The binder, an antibody Fv, covers one face of a bacterial magnesium transporter: a helix lined with acidic and hydrophobic side chains and, beside it, the end of another helix running into a loop.

Target sequence: MINFKQKELCNELFNQLHLKYPELKLTNITQSPENPEDIWVHINYPEDEDLQIEIGEFSSDLATDILLNYGYSIMVLPE

Starting design: VH: QVQLVQSGAEVKKPGASVKVSCKASGYIFRAYWMHWVRQAPGQGLEWMGYINPNNGYTKYNEKFRGKATMTSDTSASTAYMELSSLRSDDTAVYYCARKNRGDLAFGYWGQGTTVTVSS VL: DIVMTQSPSTLSASVGDRVTITCKASQDIWKNLAWYQQKPGKAPKLLISDATTLQSGVPSRFSGSGSGTEFTLTISSLQPDDFATYFCQQPFKIPKTFGQGTKLEIK

This is the structural model for those sequences.
């Protein structure tokens, strides 16, 4: 079960992504099937492979801040 | 604190090669991509490309494809850029740069390496 | 490529003046615009990211505005230390292009 704080942080992470890349859409927030404490944020990646790679770098930067500040593991994935 | 310290100035003849180094400290080297930026005398800034030190992935500005080769040594926390077949118009200051955490802008810059190509 | 065009190329102003530098992107870059200050013989210094976000240690007389394709850097009361060249940059898409620069001359 994803708790309220985890949902809040996932939405805040997506909001920061959306500020840089307004064409992104949040498609789902799910738990990892292998580890329920790992939360996955699903987004529709653009077709441009270079942009996909750069979104991945930026999203990892944001997820690292959440891990360091709150102890929650969040990963951004293509839908 | 993040620091990027570049190798010293180079004077080369046309046709030679040069390898500029950028030694990073104060952060996890493989966690951030290293960008390279050129500035010819009296001119503006040109983005040359980047390297991902974690896996060696590189992307070049098409203008510099074939001219520049970017590599890194994670054990030394050092990025390199080699310029081949130097011409007089390769005379410039070459900077390494890293993005800020949490945005896309370049918050950290090396001091620059002057490469002079003259006969 | 996204072309970044700055105006003016050179700006002369007195200490205490309000100065404005404009940057125009050839494509929509949303708020993905950075401003740098560069003094002779030095690396660029980041002043503003995301069009409006002032960097730590940068004086509050510097401000940025704009979104989409038109952006402005403003210095509200020019100081002698502000003599420099200013560059805008879009770090949004490859290649990560810079404006041609605006040289600010203080008298």
């Amino acid at each position: 079960m994803i708790n309220f704080k985890q949902k809040e942080l996932c939405n805040e992470l997506f909001n920061q992504l959306h500020l840089k890349y307004p064409e992104l859409k949040l498609t789902n927030i799910t738990q990892s099937p292998e580890n329920p404490e790992d939360i996955w944020v699903h987004i529709n990646y653009p077709e441009d492979e270079d942009l996909q790679i750069e979104i991945g770098e930026f999203s990892s930067d944001l997820a690292t801040d959440i891990l360091l500040n709150y102890g929650y593991s969040i990963m951004v994935l293509p839908e | 604190q993040v620091q990027l310290v570049q190798s010293g100035a180079e004077v080369k003849k046309p046709g030679a090669s040069v390898k500029v180094s950028c030694k990073a400290s104060g952060y996890i080297f493989r966690a951030y991509w290293m960008h390279w930026v050129r500035q010819a005398p009296g001119q503006g800034l040109e983005w040359m490309g980047y390297i991902n030190p974690n896996n060696g992935y590189t992307k070049y500005n098409e203008k510099f494809r074939g001219k520049a080769t970017m590599t890194s040594d994670t054990s030394a926390s050092t990025a390199y850029m080699e310029l081949s077949s130097l011409r007089s118009d390769d005379t410039a200051v070459y900077y390494c740069a890293r993005k800020n955490r949490g945005d896309l802008a370049f918050g950290y810059w090396g001091q620059g390496t002057t490469v002079t190509v003259s006969s | 490529d996204i072309v970044m065009t700055q105006s003016p190329s050179t700006l002369s102003a007195s200490v205490g003046d309000r100065v404005t530098i404009t940057c125009k992107a050839s494509q929509d870059i949303w708020k993905n615009l950075a401003w740098y200050q560069q003094k002779p013989g030095k690396a660029p210094k980041l002043l503003i990211s995301d069009a409006t976000t002032l960097q730590s240690g940068v004086p509050s007389r510097f401000s940025g505005s704009g979104s989409g394709t038109e952006f402005t850097l403003t210095i509200s009361s020019l100081q002698p230390d502000d003599f420099a060249t200013y560059f805008c940059q879009q770090p949004f898409k490859i290649p990560k292009t810079f404006g041609q620069g605006t040289k600010l001359e203080i008298k």

At the outset, heavy Lys59, Lys99 and Arg101 pair with the target's Asp50, Asp61 and Asp65, and light Lys96 with its Glu54. Light Trp30 and Phe92 rest on the target loop at Pro22 and Tyr21.

Binder residues are marked heavy or light and numbered sequentially along each chain; all others are the target's. Every structure and binding effect here, however believable, is computed rather than measured.

## Round 1

True or false: changing light proline 91 to serine would give better predicted binding than the starting design.

Prediction: True. The proline has no stable contact, while the serine grazes Tyr21 and Glu54. Heavy His35 gains a hydrogen bond to Glu57, and heavy Tyr50 moves from Glu54 to Ile53. Removing a rigid proline may let the surrounding loops settle. This variant becomes the running best.

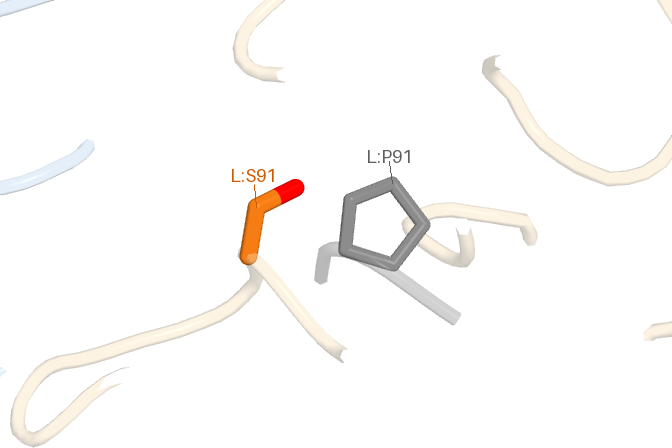
Light proline 91 to serine, with the old side chain gray and the new one orange; target residues, blue in close-ups, are too distant to appear here. Here and below, any dashes link polar atoms that lie close in one sampled model; a bond that most other predictions lack is treated as absent in the text.

## Round 2

Does it hurt predicted binding to change heavy tyrosine 50 to asparagine, heavy arginine 101 to serine, light serine 91 to threonine and light phenylalanine 92 to glutamate?

Prediction: Yes, badly, and the binder cannot be placed reliably. The changes remove side chains that lie against Ile53, Tyr21 and Leu51 and pair with Asp65. Adding a negative charge near an acidic surface probably compounds the loss, but no single change can be blamed.

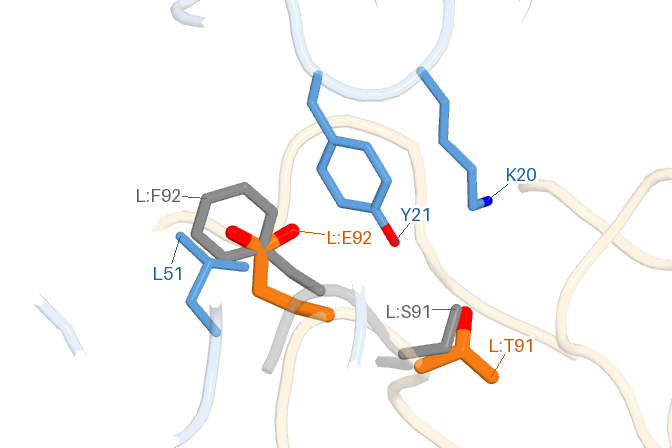
Light phenylalanine 92 to glutamate and light serine 91 to threonine, with Lys20, Tyr21 and Leu51.

## Round 3

Is the combination of heavy arginine 101 to tyrosine, heavy glycine 102 to lysine, heavy leucine 104 to asparagine and light tryptophan 30 to lysine enhancing, neutral or detrimental for modelled affinity?

Prediction: Detrimental. The binder shifts, and heavy Lys102 takes over the Asp65 salt bridge while heavy Tyr101 lies along Asp61, Thr64 and Asp65. However, heavy Asn104 lacks the leucine's contacts with Lys20 and Phe58, and light Lys30 lets go of Pro22 and Glu23. The lost packing may outweigh the gains.

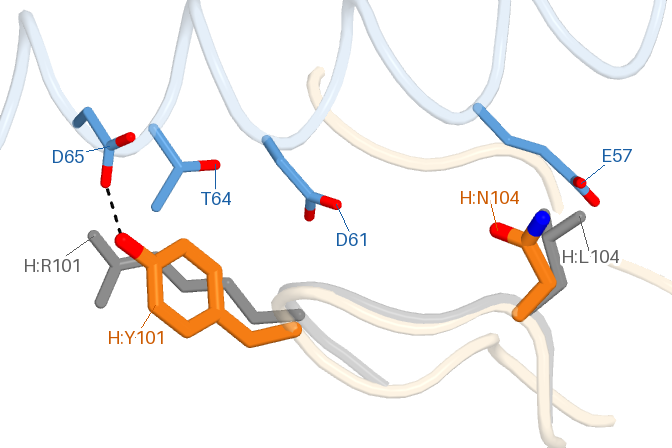
Heavy leucine 104 to asparagine and heavy arginine 101 to tyrosine, with Glu57, Asp61, Thr64 and Asp65, the old binder overlaid on the new pose.

## Round 4

Does predicted binding survive heavy histidine 35 to lysine intact?

Prediction: No, it weakens sharply. The hydrogen bond to Glu57 becomes a salt bridge, but light Ile94 loses its backbone hydrogen bond with Asp50. The charge suits the target, so the longer side chain may simply fit poorly here.

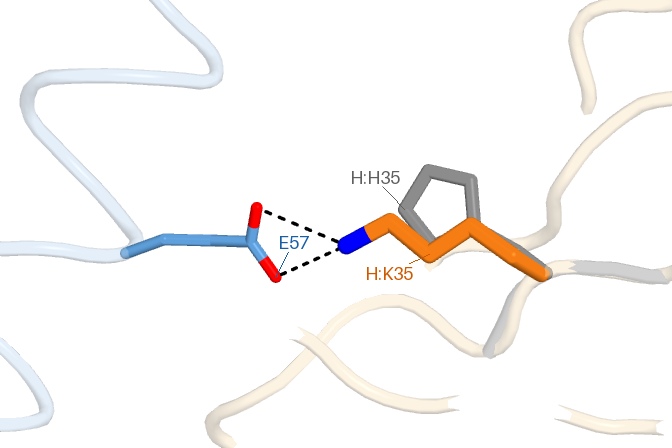
Heavy histidine 35 to lysine beside Glu57, the old binder overlaid on the new pose.

## Round 5

True or false: changing heavy tryptophan 33 to tyrosine, heavy lysine 99 to isoleucine, heavy arginine 101 to tyrosine and light lysine 93 to histidine would beat the running best in modelled binding.

Prediction: False, it would fall far short. The original residues pack against Ile53 and Glu57 and form salt bridges to Asp61, Asp65 and Asp48. No trustworthy arrangement emerges for the variant, plausibly because so much complementary charge disappears at once.

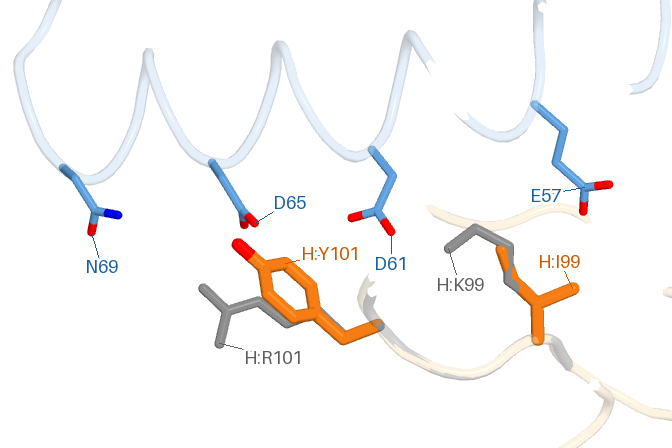
Heavy arginine 101 to tyrosine and heavy lysine 99 to isoleucine, with Glu57, Asp61, Asp65 and Asn69, the variant overlaid on the earlier pose.

## Round 6

Does light tryptophan 30 to tyrosine hurt predicted binding?

Prediction: No, it helps. In CDR-L1, the tryptophan rests on Pro22 and Glu23. Tyrosine keeps a ring against Pro22 and hydrogen-bonds to Glu23, which seems to suit this partly polar patch. The change is carried forward.

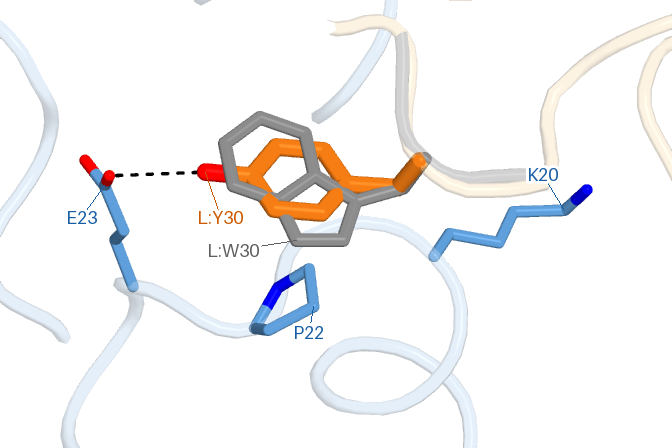
Light tryptophan 30 to tyrosine, with Lys20, Pro22 and Glu23.

## Round 7

With light Tyr30 in place, is heavy histidine 35 to lysine enhancing, neutral or detrimental for computed affinity?

Prediction: Detrimental. Again a salt bridge replaces the hydrogen bond to Glu57, and again light Ile94 loses its backbone bond to Asp50. Light Asn32 also loses its hydrogen bond to Lys20. In both backgrounds, a local charge pair appears to cost contacts on the other chain.

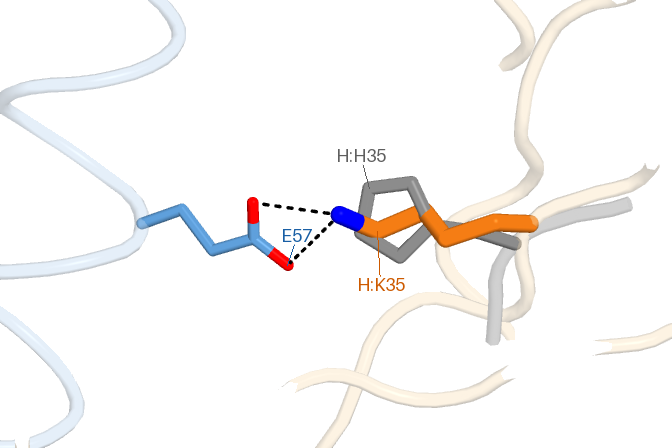
Heavy histidine 35 to lysine, with Glu57.

## Round 8

Does modelled binding stay intact after heavy tyrosine 32 to arginine, heavy tryptophan 33 to serine, light tyrosine 30 to tryptophan and light lysine 31 to isoleucine?

Prediction: Yes, and it improves. In CDR-H1, heavy Arg32 pairs with Asp65, where the tyrosine only brushes Asp61. Heavy Ser33 trades packing on Ile53 and Glu57 for a hydrogen bond to Glu57, and heavy Lys99 now bridges Glu54 and Glu57.

Light Ile31 reaches Leu19, where the lysine has no lasting contact, while light Trp30 keeps Pro22 but gives up the Glu23 bond. The added charge pairs and hydrophobic contact may explain the gain, though their shares cannot be separated. All four changes enter the running best.

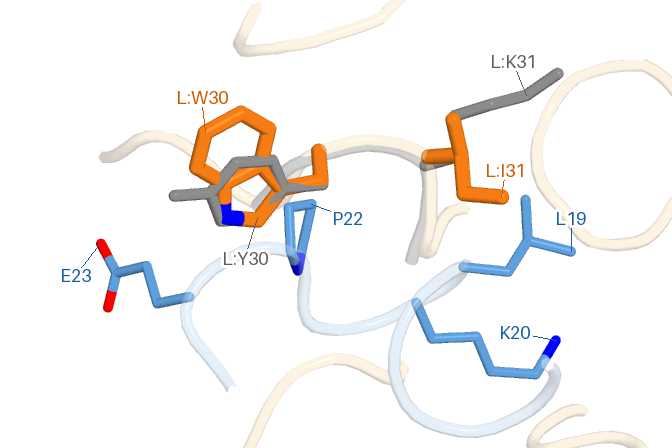
Light tyrosine 30 to tryptophan and light lysine 31 to isoleucine, with Leu19, Lys20, Pro22 and Glu23.

## Round 9

True or false: a variant with heavy arginine 32 to histidine, light tryptophan 30 to leucine, light lysine 93 to aspartate and light isoleucine 94 to tyrosine is expected to outperform the running best.

Prediction: False, it does much worse. Heavy His32 hydrogen-bonds to Asp61 instead of pairing with Asp65, and light Asp93 loses the lysine's hold on Asp48, Asp50 and Leu51. The binder shifts, with light Leu30 still on Pro22 and light Tyr94 bonding to Glu54. Lost salt bridges and repulsion between acids are likely contributors.

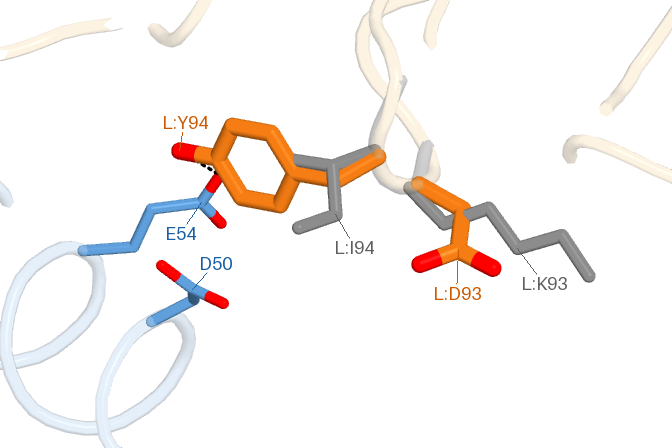
Light isoleucine 94 to tyrosine and light lysine 93 to aspartate, with Asp50 and Glu54, the old binder overlaid on the new pose.

## Round 10

Does heavy isoleucine 28 to valine hurt computed binding?

Prediction: No, it is essentially unchanged. The shorter CDR-H1 side chain no longer reaches Leu68, suggesting that this contact adds little. The running best keeps isoleucine.

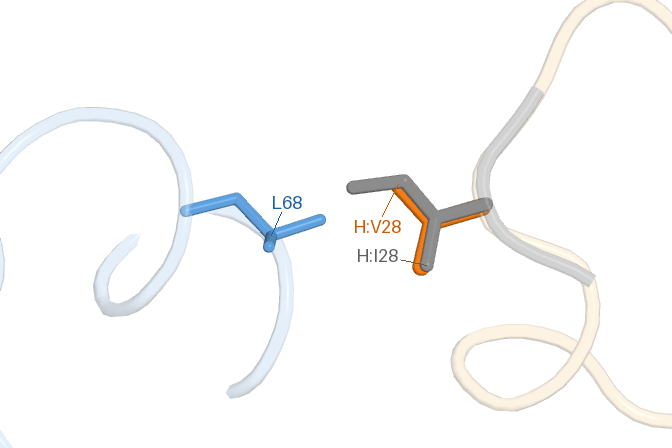
Heavy isoleucine 28 to valine, with Leu68.

## Round 11

Taken together, are heavy glycine 102 to phenylalanine, light tryptophan 30 to tyrosine, light phenylalanine 92 to arginine and light lysine 96 to arginine enhancing, neutral or detrimental for predicted affinity?

Prediction: Neutral. Heavy Phe102 settles on Leu62, which the glycine only skims, and light Tyr30 covers Lys20 as well as Pro22. Light Arg92 exchanges Tyr21 for a salt bridge to Glu23 while keeping Leu51, and light Arg96 preserves the pairing with Glu54. Heavy Lys99 loses Glu54 and light Ile31 loses Leu19, so gains and losses may cancel. The running best stands.

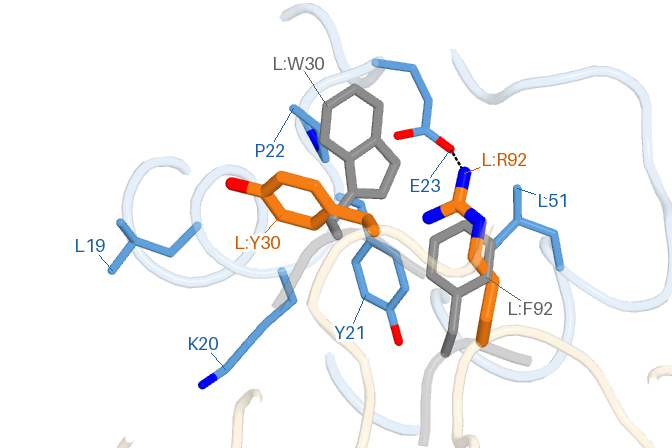
Light phenylalanine 92 to arginine and light tryptophan 30 to tyrosine, with Leu19 through Glu23 and Leu51.

## Round 12

Does predicted binding survive light phenylalanine 92 to arginine on its own?

Prediction: No, it weakens greatly. This CDR-L3 arginine pairs with Glu23 but gives up the backbone hydrogen bond to Tyr21 and the packing on Tyr21 and Leu51. A salt bridge seems a poor substitute for the ring. The accompanying changes in round 11, where the Leu51 contact persists, apparently compensate.

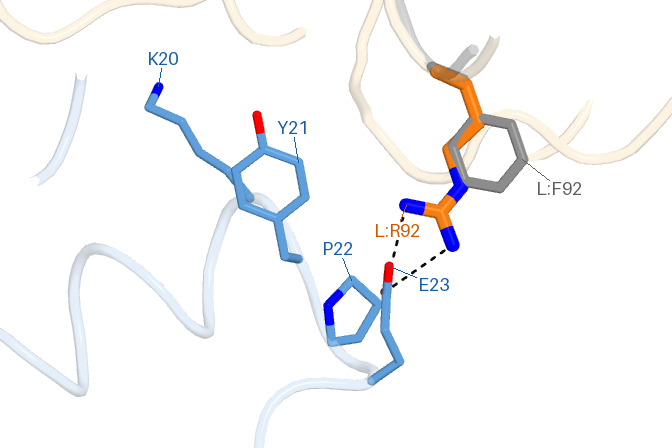
Light phenylalanine 92 to arginine, with Lys20 through Glu23, the old binder overlaid on the new pose.

## Round 13

True or false: changing heavy lysine 99 to valine would improve on the running best in modelled binding.

Prediction: False, it would be far weaker. The CDR-H3 lysine pairs with Glu54 and Glu57, whereas the short, uncharged valine scarcely reaches Glu57. The binder shifts, and heavy Arg32 moves from Asp65 to Asp61. This suggests that the lysine anchors the binder along the acidic helix.

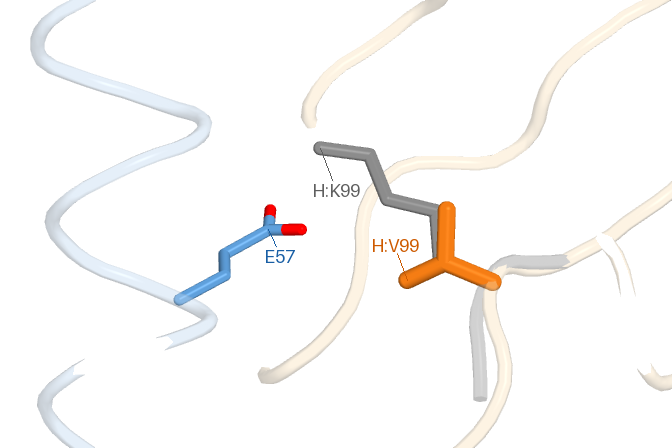
Heavy lysine 99 to valine beside Glu57, the old binder overlaid on the new pose.

## Round 14

Does heavy leucine 104 to glutamine hurt predicted binding?

Prediction: No, it stays about level. The CDR-H3 leucine lies against Lys20, Tyr21 and Phe58. Glutamine retains Tyr21 and Phe58 and adds hydrogen bonds to Tyr21 and Glu54, which may offset the cost of burying a polar group. The change is not kept.

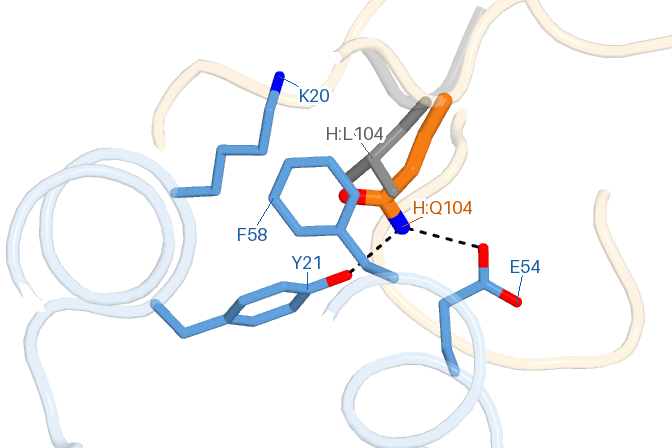
Heavy leucine 104 to glutamine, with Lys20, Tyr21, Glu54 and Phe58.

## Round 15

Is heavy lysine 59 to valine enhancing, neutral or detrimental for modelled affinity?

Prediction: Neutral. In the running best, this CDR-H2 lysine rests on Ile53 without a salt bridge, and valine makes the same contact. Its charge therefore seems dispensable, though the running best retains it.

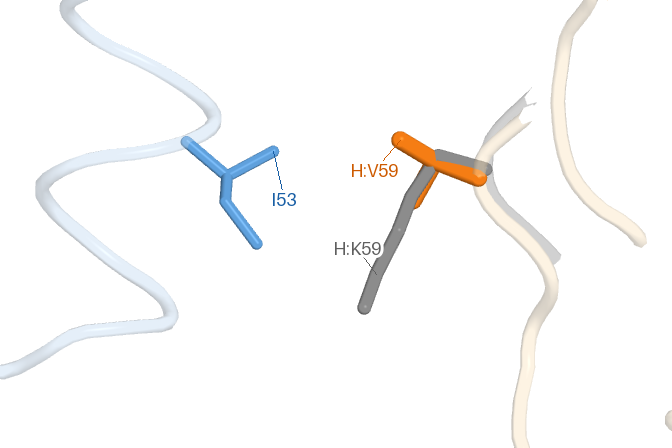
Heavy lysine 59 to valine, with Ile53.

## Round 16

Does computed binding stay intact after heavy arginine 32 to tyrosine, heavy serine 33 to lysine, heavy lysine 99 to valine and heavy arginine 101 to asparagine?

Prediction: No, it drops steeply. These positions lose their salt bridges to Glu54, Glu57 and Asp65. Heavy Lys33 pairs with Asp61 and heavy Tyr32 hydrogen-bonds to Asp65, evidently too little in return. Heavy Val99 is damaging alone, so it probably accounts for part of the loss.

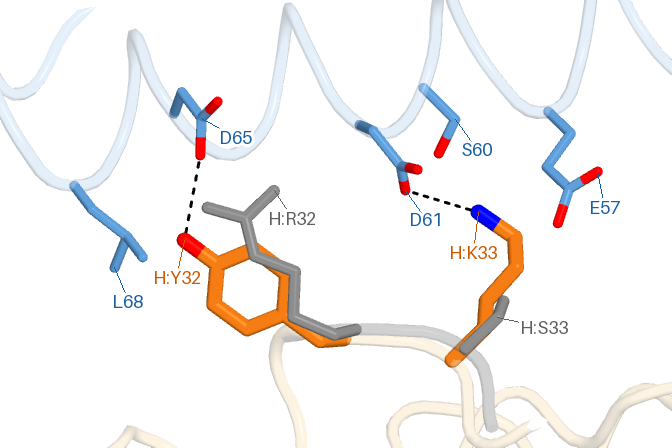
Heavy arginine 32 to tyrosine and heavy serine 33 to lysine, with Glu57, Ser60, Asp61, Asp65 and Leu68.

## Round 17

True or false: changing heavy serine 33 to tyrosine would surpass the running best in predicted binding.

Prediction: False, the two would tie. The ring leans on Glu57 in place of the serine's hydrogen bond, and heavy His35 bonds to that glutamate instead. The position seems to accept either a small polar or an aromatic side chain. Serine stays.

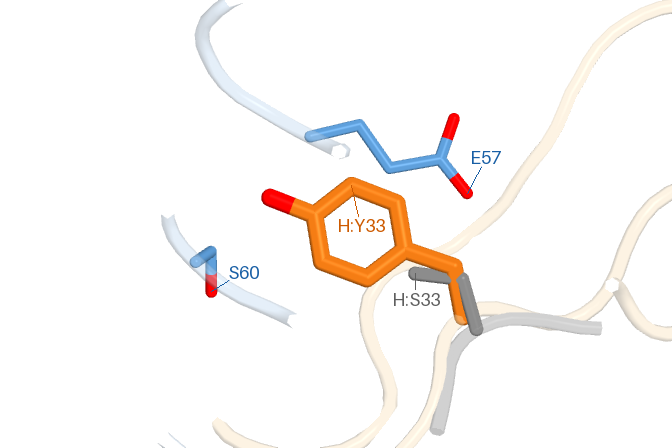
Heavy serine 33 to tyrosine, with Glu57 and Ser60.

## What the predictions favor

The best design overall comes from round 8. It differs from the start at heavy Arg32, heavy Ser33, light Ile31 and light Ser91, and is predicted to bind far better, with a confidently modelled interface.

Final design: VH: QVQLVQSGAEVKKPGASVKVSCKASGYIFRARSMHWVRQAPGQGLEWMGYINPNNGYTKYNEKFRGKATMTSDTSASTAYMELSSLRSDDTAVYYCARKNRGDLAFGYWGQGTTVTVSS VL: DIVMTQSPSTLSASVGDRVTITCKASQDIWINLAWYQQKPGKAPKLLISDATTLQSGVPSRFSGSGSGTEFTLTISSLQPDDFATYFCQQSFKIPKTFGQGTKLEIK

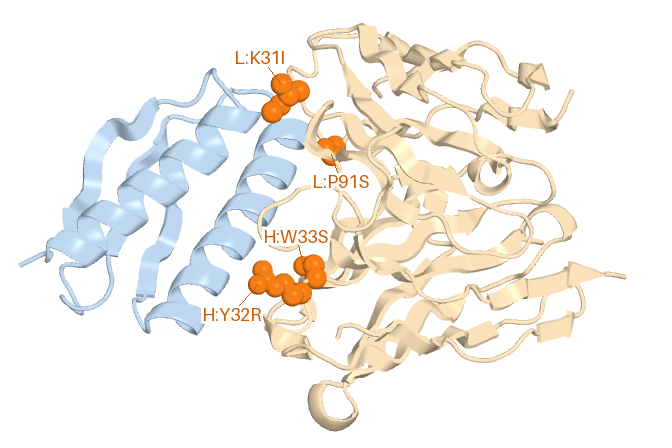
The whole final complex, with the target pale blue, the binder pale orange and side chains that differ from the start as orange spheres.

The predictions favor long, positive side chains facing the target's acids. Heavy Lys99, between Glu54 and Glu57, has the clearest support. Heavy Arg32 and Arg101 at Asp65, light Lys93 at Asp48 and light Lys96 at Glu54 fit the pattern, though they are varied only in groups.

Around the target loop, they favor packing: light Phe92 against Tyr21 and Leu51, an aromatic ring at light position 30 on Pro22, and leucine or glutamine at heavy position 104 against Phe58. In direct comparisons, tyrosine beats tryptophan at light position 30, and serine beats proline at light position 91. Heavy positions 28, 33 and 59 allow some variation.

They disfavor stripping out paired positive charges, placing lysine at heavy position 35, swapping light Phe92 alone for arginine and, judging from grouped changes, adding acids to CDR-L3. Even on this acidic surface, a new salt bridge may not repay the packing and hydrogen bonds it displaces.